# Fitting an antibody to a mixed surface on an acetyltransferase

The site considered here, on aminoglycoside N(6')-acetyltransferase type 1, is chemically mixed. Leucines, prolines and a tyrosine lie among histidines, acids and arginines, largely on helices. A binder has to cover the nonpolar patches without leaving the neighbouring polar groups short of partners.

Target sequence: METIHTATYLDLHELLPLFRDLWPDDEPTGLHQTLTEILSSNKFRIWVSRQDTTATGFIYVSIRYDYVEGADHSPTGFVEGIYVRPAFRKNGIAYRLLQAGEQWLREAGCRQIGSDMQFDNQMSFDFHHRAGFVEAGRLITFIKDL

Starting antibody Fv: VH: EVQLVESGGGLVQPGKSLKLSCEASGFTFSKYLMHWVRQAPGRGLESVAYIDLNGDEAKYADAVKGRFTVSRDNAKNLLFLQMNILKSEDTAMYYCAREEHAIDYWGQGTMVTVSS VL: DIQMTQSPSSLPASLGDRVTINCQASQDTSSYFNWYQQKPGKAPKLLIYYDDKLADGVPSRFSGSGSGRDSSFTISSLESEDIGSYYCQQPDSDSVTFGPGTKLEIK

Computed backbone of the complex, before any changes:
């Protein structure tokens, strides 16, 4: 039976591997600190999808008051990350996770939701397109050491 | 230094109640998940209950659901385990334990013996 | 609920031996594995967390790994102070589950 629920500190052990699957360069000790801060904040929210008791994916959203590319309204919701374990993909779980995040963001007063992706990530591009996102722009960023 | 000191164990008859306490010191108690873990004599470790940072949510092993209640008082640095309707199977050393990334500190334990 | 198995349940070994203890969860929970040591008459002590990270003060002869439902714990060269019982653990959302333990003895 599929369920989708807001994450609490009691979900942290199952969220860590899922976050590392999405961001594999992050260390679990650092992610533990980050998740603790996210879960204690009213600007962020995480939903966990489950099949029975097994965590299958998450969505991590924020309320942003600062500039978001392509947004006309403040505050703006933002998808900070969305992930579904490979074995559970193509069953609509990511879309249902997005719906949960969108509902919370609407209740918080957000009228738009932003997201980003790496330029060459075709799977993420296809998901965003099917989910109703419109490409707002592409960024080339530069940095110089001093 | 981190210290966890359990108390309240003893000999008790089946069907009776007992309340365990754990006093924490040497760390910011309200920042950590807290656990009760038990070990029957000659047996392995068995999780009993754990409770979130604020005491708002708790989880229990199936064997104790409906009989045991974990709670915490963050102002006094105390963790509690209320044990009702005790059974002989509850006979064990009960450890208070702290979790950061895993259970990194354990108390010395308090012995609970349930015998008629 | 998740059930854990450990093998072997008892392990006699000689000083200097390489020792490996295996642990398996009944299903893939996505959680990391932790390992604990309990010496006779003492409270347990954390050795390994997040599958393969050493807890503070734990000698480098201890190591761990985790993948899917499986975890391995290794002592590269057994020392006399390593006598005791070893427990794996995999937390999940409903309960924290320990393995049944492995008793390590010097022969």
């Amino acid at each position: 039976m599929e369920t989708i629920h807001t994450a609490t500190y009691l979900d942290l052990h199952e969220l860590l591997p899922l976050f590392r699957d999405l961001w594999p360069d992050d260390e679990p000790t650092g992610l533990h600190q980050t998740l603790t801060e996210i879960l204690s904040s009213n600007k962020f929210r995480i939903w966990v999808s489950r099949q029975d008791t097994t965590a299958t994916g998450f969505i991590y959203v924020s309320i942003r008051y600062d500039y978001v590319e392509g947004a006309d309204h403040s505050p703006t919701g933002f998808v900070e990350g969305i992930y579904v374990r490979p074995a559970f993909r193509k069953n609509g779980i990511a879309y249902r996770l997005l719906q949960a995040g969108e509902q919370w963001l609407r209740e918080a007063g957000c009228r738009q939701i932003g997201s980003d992706m790496q330029f060459d990530n075709q799977m993420s591009f296809d998901f965003h397109h099917r989910a109703g996102f419109v490409e707002a722009g592409r960024l080339i960023t530069f940095i110089k050491d001093l | 230094e981190v210290q966890l000191v359990e108390s309240g164990g003893g000999l008790v008859q089946p069907g009776k109640s007992l309340k365990l306490s754990c006093e924490a010191s040497g760390f910011t108690f309200s920042k950590y998940l807290m656990h009760w873990v038990r070990q029957a004599p000659g047996r392995g470790l068995e999780s009993v209950a754990y409770i979130d940072l604020n005491g708002d949510e708790a989880k229990y092993a199936d064997a104790v659901k409906g009989r045991f209640t974990v709670s915490r008082d963050n102002a006094k640095n105390l963790l509690f385990l209320q044990m009702n309707i005790l059974k002989s199977e509850d006979t064990a050393m009960y450890y208070c334990a702290r979790e950061e990334h895993a259970i990194d500190y354990w108390g010395q334990g308090t012995m609970v013996t349930v015998s008629s | 609920d998740i059930q854990m198995t450990q093998s072997p349940s008892s392990l006699p070994a000689s000083l200097g031996d390489r020792v490996t203890i295996n642990c398996q969860a009944s299903q893939d929970t996505s959680s990391y594995f932790n390992w604990y040591q309990q010496k006779p008459g003492k409270a347990p002590k954390l050795l390994i967390y997040y599958d393969d990270k050493l807890a503070d003060g734990v000698p480098s002869r201890f190591s761990g790994s985790g993948s899917g439902r499986d975890s391995s714990f290794t002592i590269s060269s057994l020392e006399s102070e390593d006598i005791g019982s070893y427990y794996c653990q995999q937390p999940d959302s409903d309960s924290v589950t320990f393995g049944p333990g492995t008793k390590l003895e010097i022969k």

Antibody residues carry a VH or VL prefix and are numbered sequentially along each chain, not by an antibody scheme; unprefixed residues belong to the target. Every structure and every effect on binding comes from computer prediction, not from experiment.

In the starting model, CDR-H2 covers Y9 and L10, while CDR-H3 meets H13, T29 and H32. VL spans L16, P17 and P28 and reaches several charged residues around them. Each mutant is made from the running best and compared with it.

## VL K53→R

What happens when this CDR-L2 lysine becomes arginine? Predicted binding is essentially unchanged, so the lysine stays.

Both side chains form a salt bridge with E27. The arginine also lies against P28, but it brings its positive charge close to R20, and VL Y32 loses its own contact with P28. These gains and losses plausibly cancel.

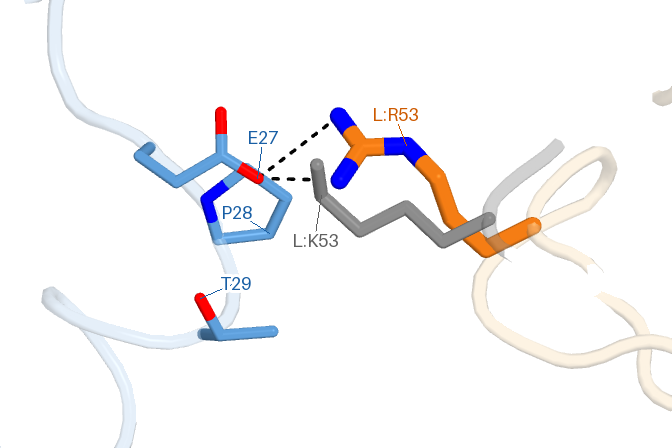
VL K53→R beside E27, P28 and T29, with the old side chain gray, the new one orange and target residues blue, as in all the close-ups. The close-ups each come from a single predicted structure, whose polar contacts are dashed; the text follows the consensus of the predictions, so the two can differ.

## VH E57→Y

How does an aromatic ring compare with an acid at this CDR-H2 position? The mutant ranks about level with the starting design and is not kept.

The glutamate rests against L10, and the tyrosine touches both L10 and T8. A ring might seem the more natural neighbour for leucine, but the added contact brings no evident benefit.

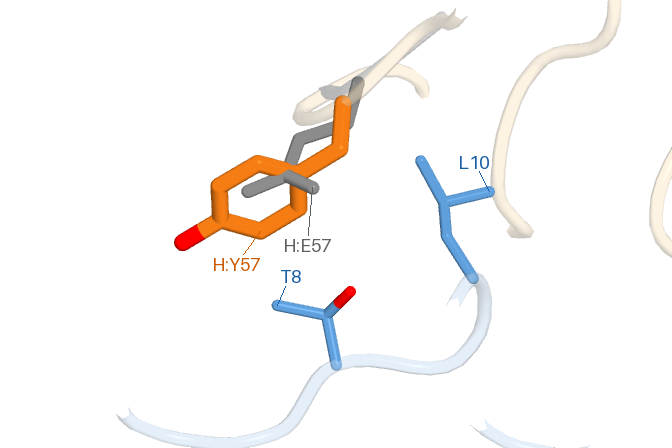
VH E57→Y with target residues T8 and L10.

## VH H101→S

What does serine do in place of this CDR-H3 histidine? Predicted affinity falls sharply, and the change is discarded.

The histidine ring sits against T29 and H32. With serine, the complex cannot be modelled reliably, so there are no new contacts to interpret. A small hydroxyl side chain probably cannot replace the ring's broad surface.

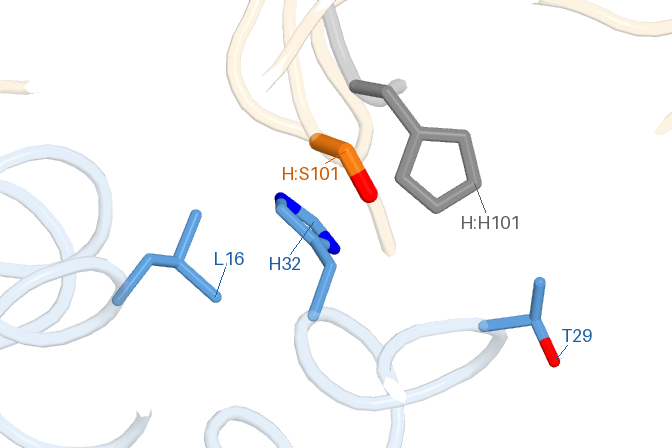
VH H101→S with target residues L16, T29 and H32.

## VL S30→G

What follows from removing this side chain in CDR-L1? Predicted binding is improved, and the mutant becomes the running best.

The serine touches P17 and hydrogen-bonds to R85. Glycine gives up both and instead bonds to R20 through its backbone. Nearby, VL Y32 loses its hydrogen bond to R20, while VL K53 gains contact with P28. Glycine permits backbone angles that other residues resist, which may let the loop settle more comfortably against the arginine.

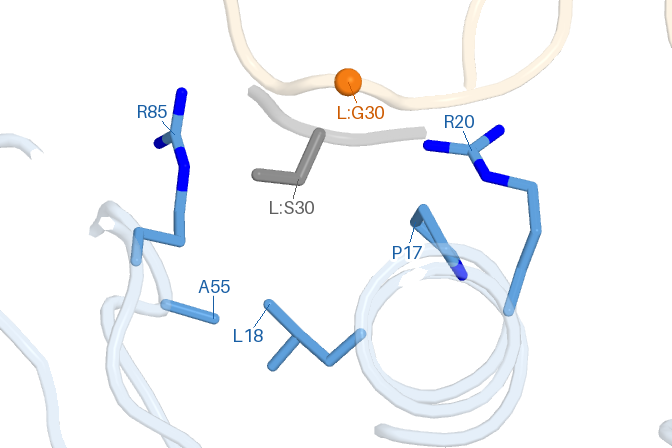
VL S30→G with target residues P17, L18, R20, A55 and R85.

## VH H101→S with VL G30 in place

How does the serine fare in this new background? It again ranks far worse, and histidine stays.

The parent's ring still meets T29 and H32, and the mutant again has no dependable binding arrangement. The altered light-chain loop does not compensate.

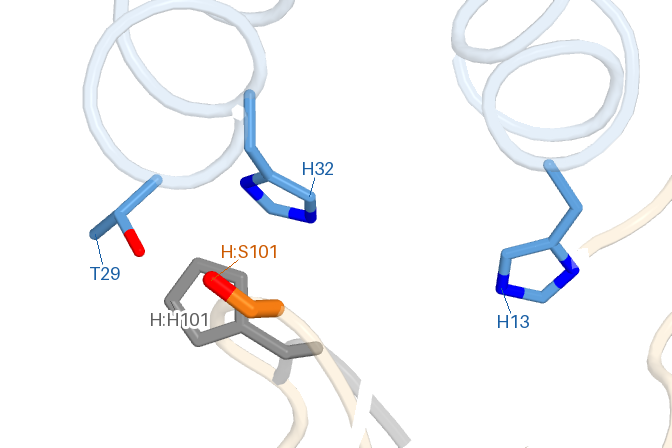
VH H101→S with target residues H13, T29 and H32.

## VL S31→Y

What does a much larger side chain do at the next CDR-L1 position? Predicted affinity rises, and this change joins VL S30→G in the running best.

The serine only grazes H13 and P17. Tyrosine lies against E14 and hydrogen-bonds both to that residue and to the backbone of A55. A long ring with a polar tip appears to bridge a gap that serine cannot.

The effects spread beyond this loop. VH K59 gains a salt bridge with D11, though it also nears the like-charged R50, and the VH E100 backbone bonds to H13. VL S93 loses its hydrogen bonds to E14 and R50. The gain may therefore reflect this wider adjustment as well as the ring's own contacts.

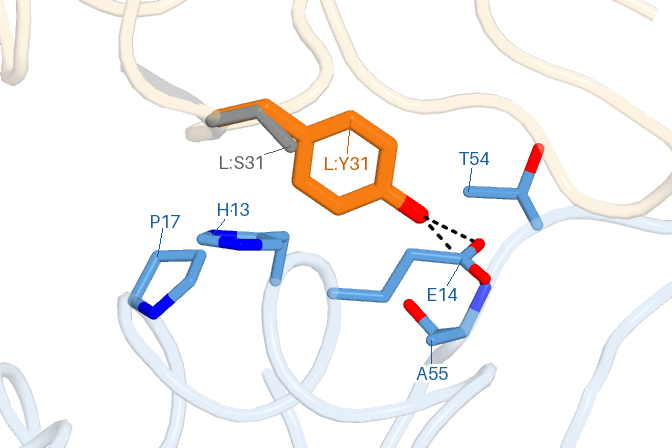
VL S31→Y with target residues H13, E14, P17, T54 and A55.

## VL S93→L

How does leucine compare with this CDR-L3 serine? Predicted binding is reduced, so serine is retained.

By this stage the serine rests against T53, whereas leucine finds no consistent partner on the target. The links from VH K59 to D11 and from VH E100 to H13 disappear, as does the close approach of VH K59 to R50. A bulkier, nonpolar group seems to shift the fit without adding anything in return.

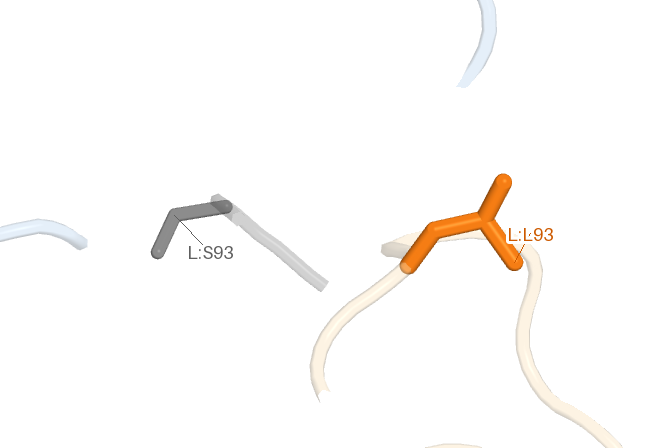
VL S93→L, with the old binder superimposed on the new pose and no target residue near enough to draw.

## VL Y32→Q

What is the effect of exchanging this CDR-L1 tyrosine for glutamine? The mutant ranks far worse and is set aside.

The tyrosine covers L16 and P28, nonpolar side chains well suited to an aromatic face. The glutamine mutant yields no trustworthy model of the complex. Although glutamine can hydrogen-bond, it probably lacks the flat, hydrophobic surface this patch calls for.

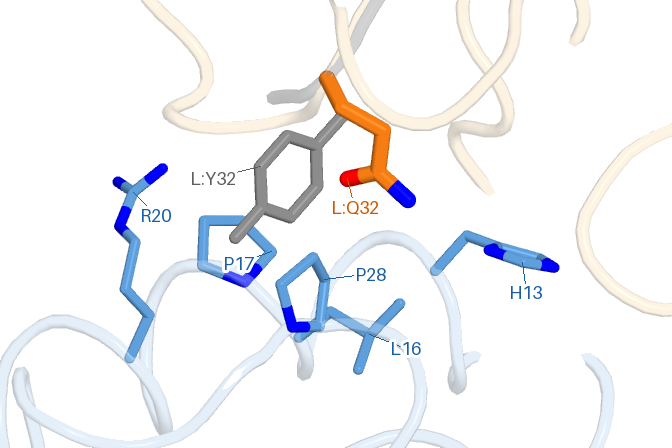
VL Y32→Q superimposed on the earlier design's pose, with target residues H13, L16, P17, R20 and P28.

## VH H101→S with VL G30 and VL Y31 in place

What does serine do here once both CDR-L1 changes are present? Predicted binding is again greatly reduced, and the running best stands.

Histidine still contacts T29 and H32 in the parent, and the mutant's placement remains uncertain. The same result across these backgrounds suggests a local requirement in CDR-H3.

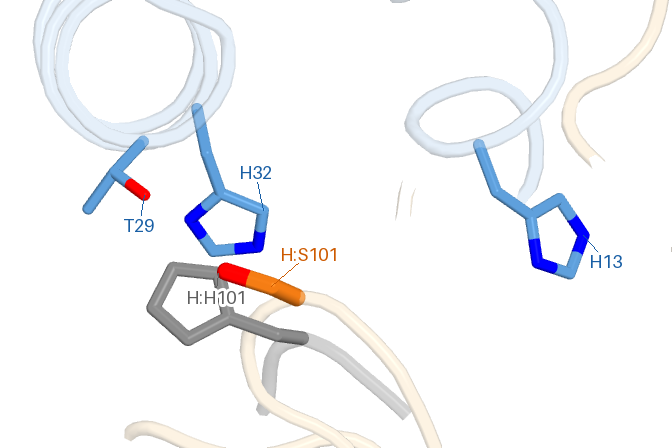
VH H101→S with target residues H13, T29 and H32.

## VH H101→G

And glycine at the same position? Predicted affinity drops steeply, so this change is also left behind.

Glycine offers no side chain to T29 or H32, and no reliable complex emerges. Any benefit from backbone freedom apparently fails to make up for the missing ring.

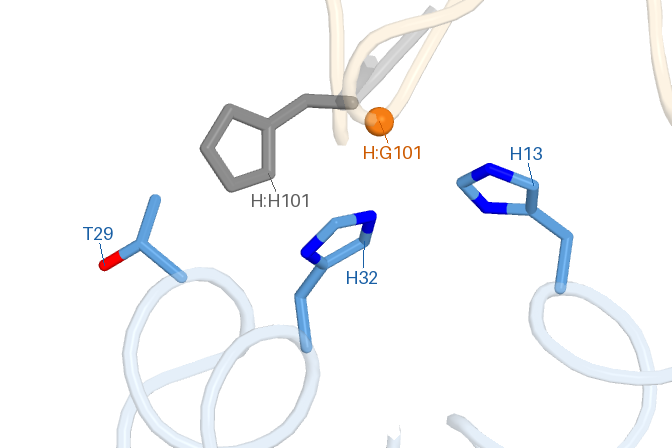
VH H101→G superimposed on the earlier design's pose, with target residues H13, T29 and H32.

## VH D52→E

Does the length of this CDR-H2 acid matter? Predicted binding is about the same, and aspartate stays.

Both residues touch L10, and neither forms a salt bridge with the target. The extra methylene seems to be accommodated without finding anything new to do.

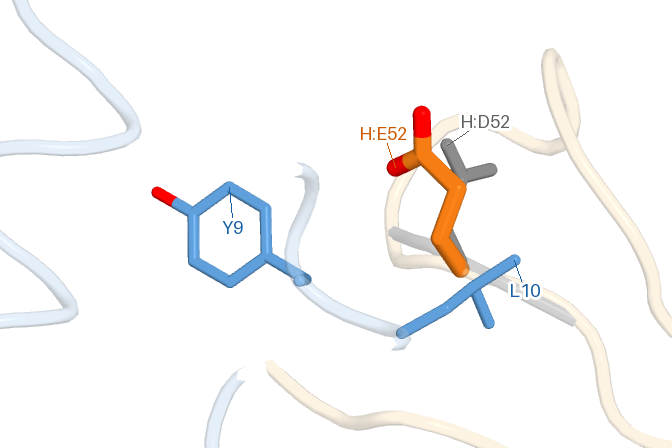
VH D52→E with target residues Y9 and L10.

## VH H101→I

How does a sizeable hydrophobic side chain perform in place of the histidine? It ranks far worse, leaving the running best as it is.

Isoleucine only skims T29 and H32, where histidine makes firm contact. The salt bridge from VH K59 to D11 is lost, along with the bonds from VH E100 to H13 and from VL Y31 to A55. Together with serine and glycine, this suggests that the position depends on histidine's flat shape, its polarity or both. Bulk alone does not appear sufficient.

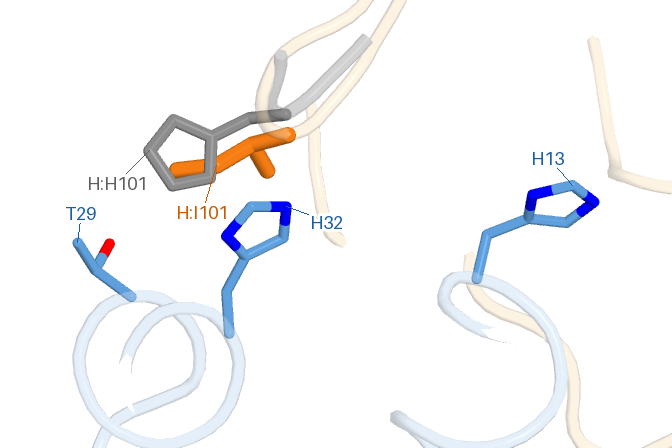
VH H101→I with target residues H13, T29 and H32.

## VH L53→P

What happens when proline replaces this CDR-H2 leucine? Predicted binding is improved, and the proline is carried forward.

Both side chains lie against Y9. In the mutant, VH E57 also reaches T8, and VH K59 is no longer close to R50. Proline may help by stiffening the loop while still presenting a nonpolar surface to the tyrosine, though the contacts alone do not establish this.

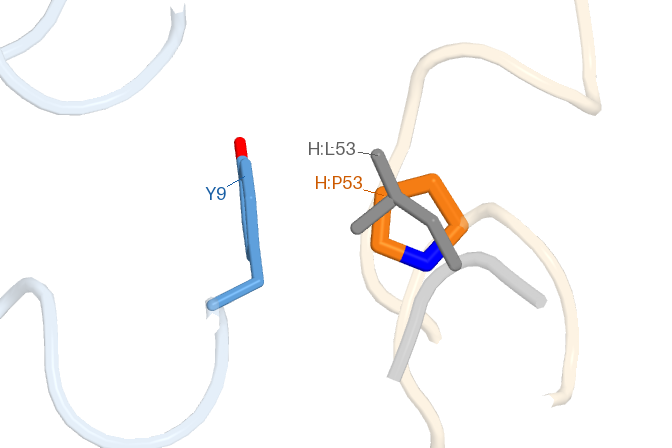
VH L53→P with target residue Y9.

## VH E99→D

What comes of shortening this CDR-H3 acid? The mutant ranks better and takes over as the running best.

Glutamate hydrogen-bonds to H13. Aspartate keeps that bond and also fits snugly against the histidine. The shorter, less flexible side chain may hold its carboxylate in place at lower cost. The predicted gain comes even though VH K59 moves back near R50.

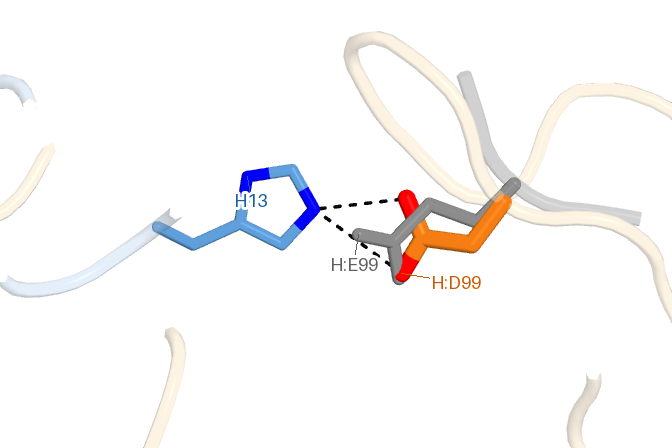
VH E99→D with target residue H13.

## VH P53→G

How does glycine compare with the proline now in CDR-H2? Predicted affinity falls a long way, and proline stays.

Proline contacts Y9, while the glycine mutant cannot be placed on the target with confidence. Leucine and proline both give Y9 a nonpolar partner and both restrict the backbone more than glycine does. Losing either property could explain the result.

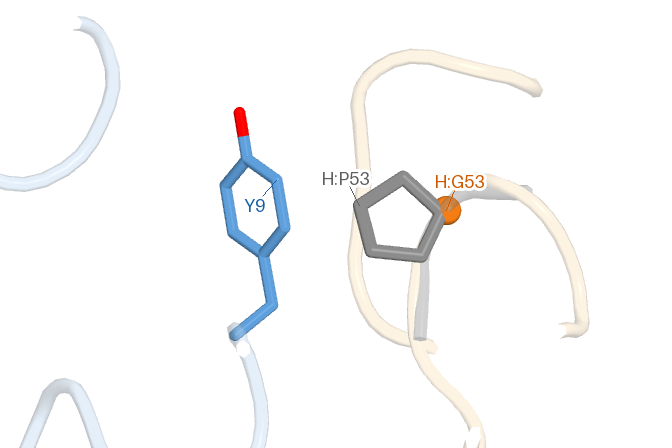
VH P53→G superimposed on the earlier design's pose, with target residue Y9.

## The final design

The best design overall carries VL S30→G + VL S31→Y + VH L53→P + VH E99→D. It ranks far better than the starting antibody, and its interface is modelled with confidence.

Final Fv: VH: EVQLVESGGGLVQPGKSLKLSCEASGFTFSKYLMHWVRQAPGRGLESVAYIDPNGDEAKYADAVKGRFTVSRDNAKNLLFLQMNILKSEDTAMYYCARDEHAIDYWGQGTMVTVSS VL: DIQMTQSPSSLPASLGDRVTINCQASQDTGYYFNWYQQKPGKAPKLLIYYDDKLADGVPSRFSGSGSGRDSSFTISSLESEDIGSYYCQQPDSDSVTFGPGTKLEIK

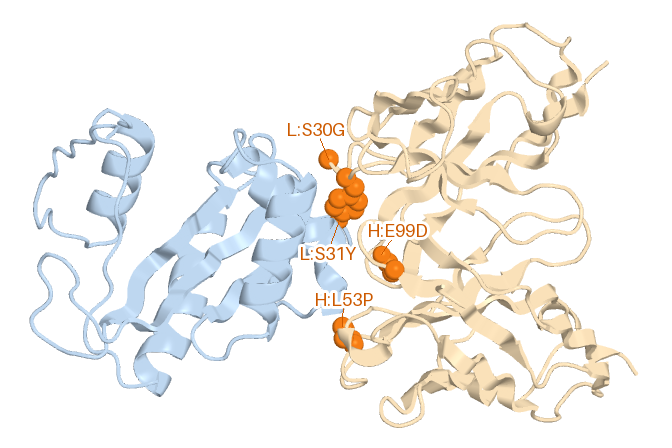
The whole final complex, with the target pale blue, the binder pale orange and the side chains that differ from the start shown as orange spheres.

## What this target wants from a binder

The predictions favor rings against the helical face. Histidine at VH 101 meets T29 and H32. Tyrosine at VL 32 covers L16, P17 and P28 and, in the final model, bonds to R20 again. Y9 calls for a nonpolar partner at VH 53, where proline outranks leucine. VH Y50 against L10 and VL Y50 against L16, P28 and T29 also contribute contacts, though neither is varied here.

For the polar residues, the models favor well-matched reach: a short acid at VH 99 for H13, and tyrosine at VL 31 for E14 and the A55 backbone. Glycine is preferred to serine at VL 30, and serine to leucine at VL 93. Salt bridges from VL K53 to E27, VL D28 to R85 and VH K59 to D11 complete the picture.

The changes to avoid, on these predictions, are serine, glycine or isoleucine at VH 101, glutamine at VL 32, glycine at VH 53 and leucine at VL 93. The larger side chains tried at VH 52, VH 57 and VL 53 are tolerated but bring no clear predicted gain.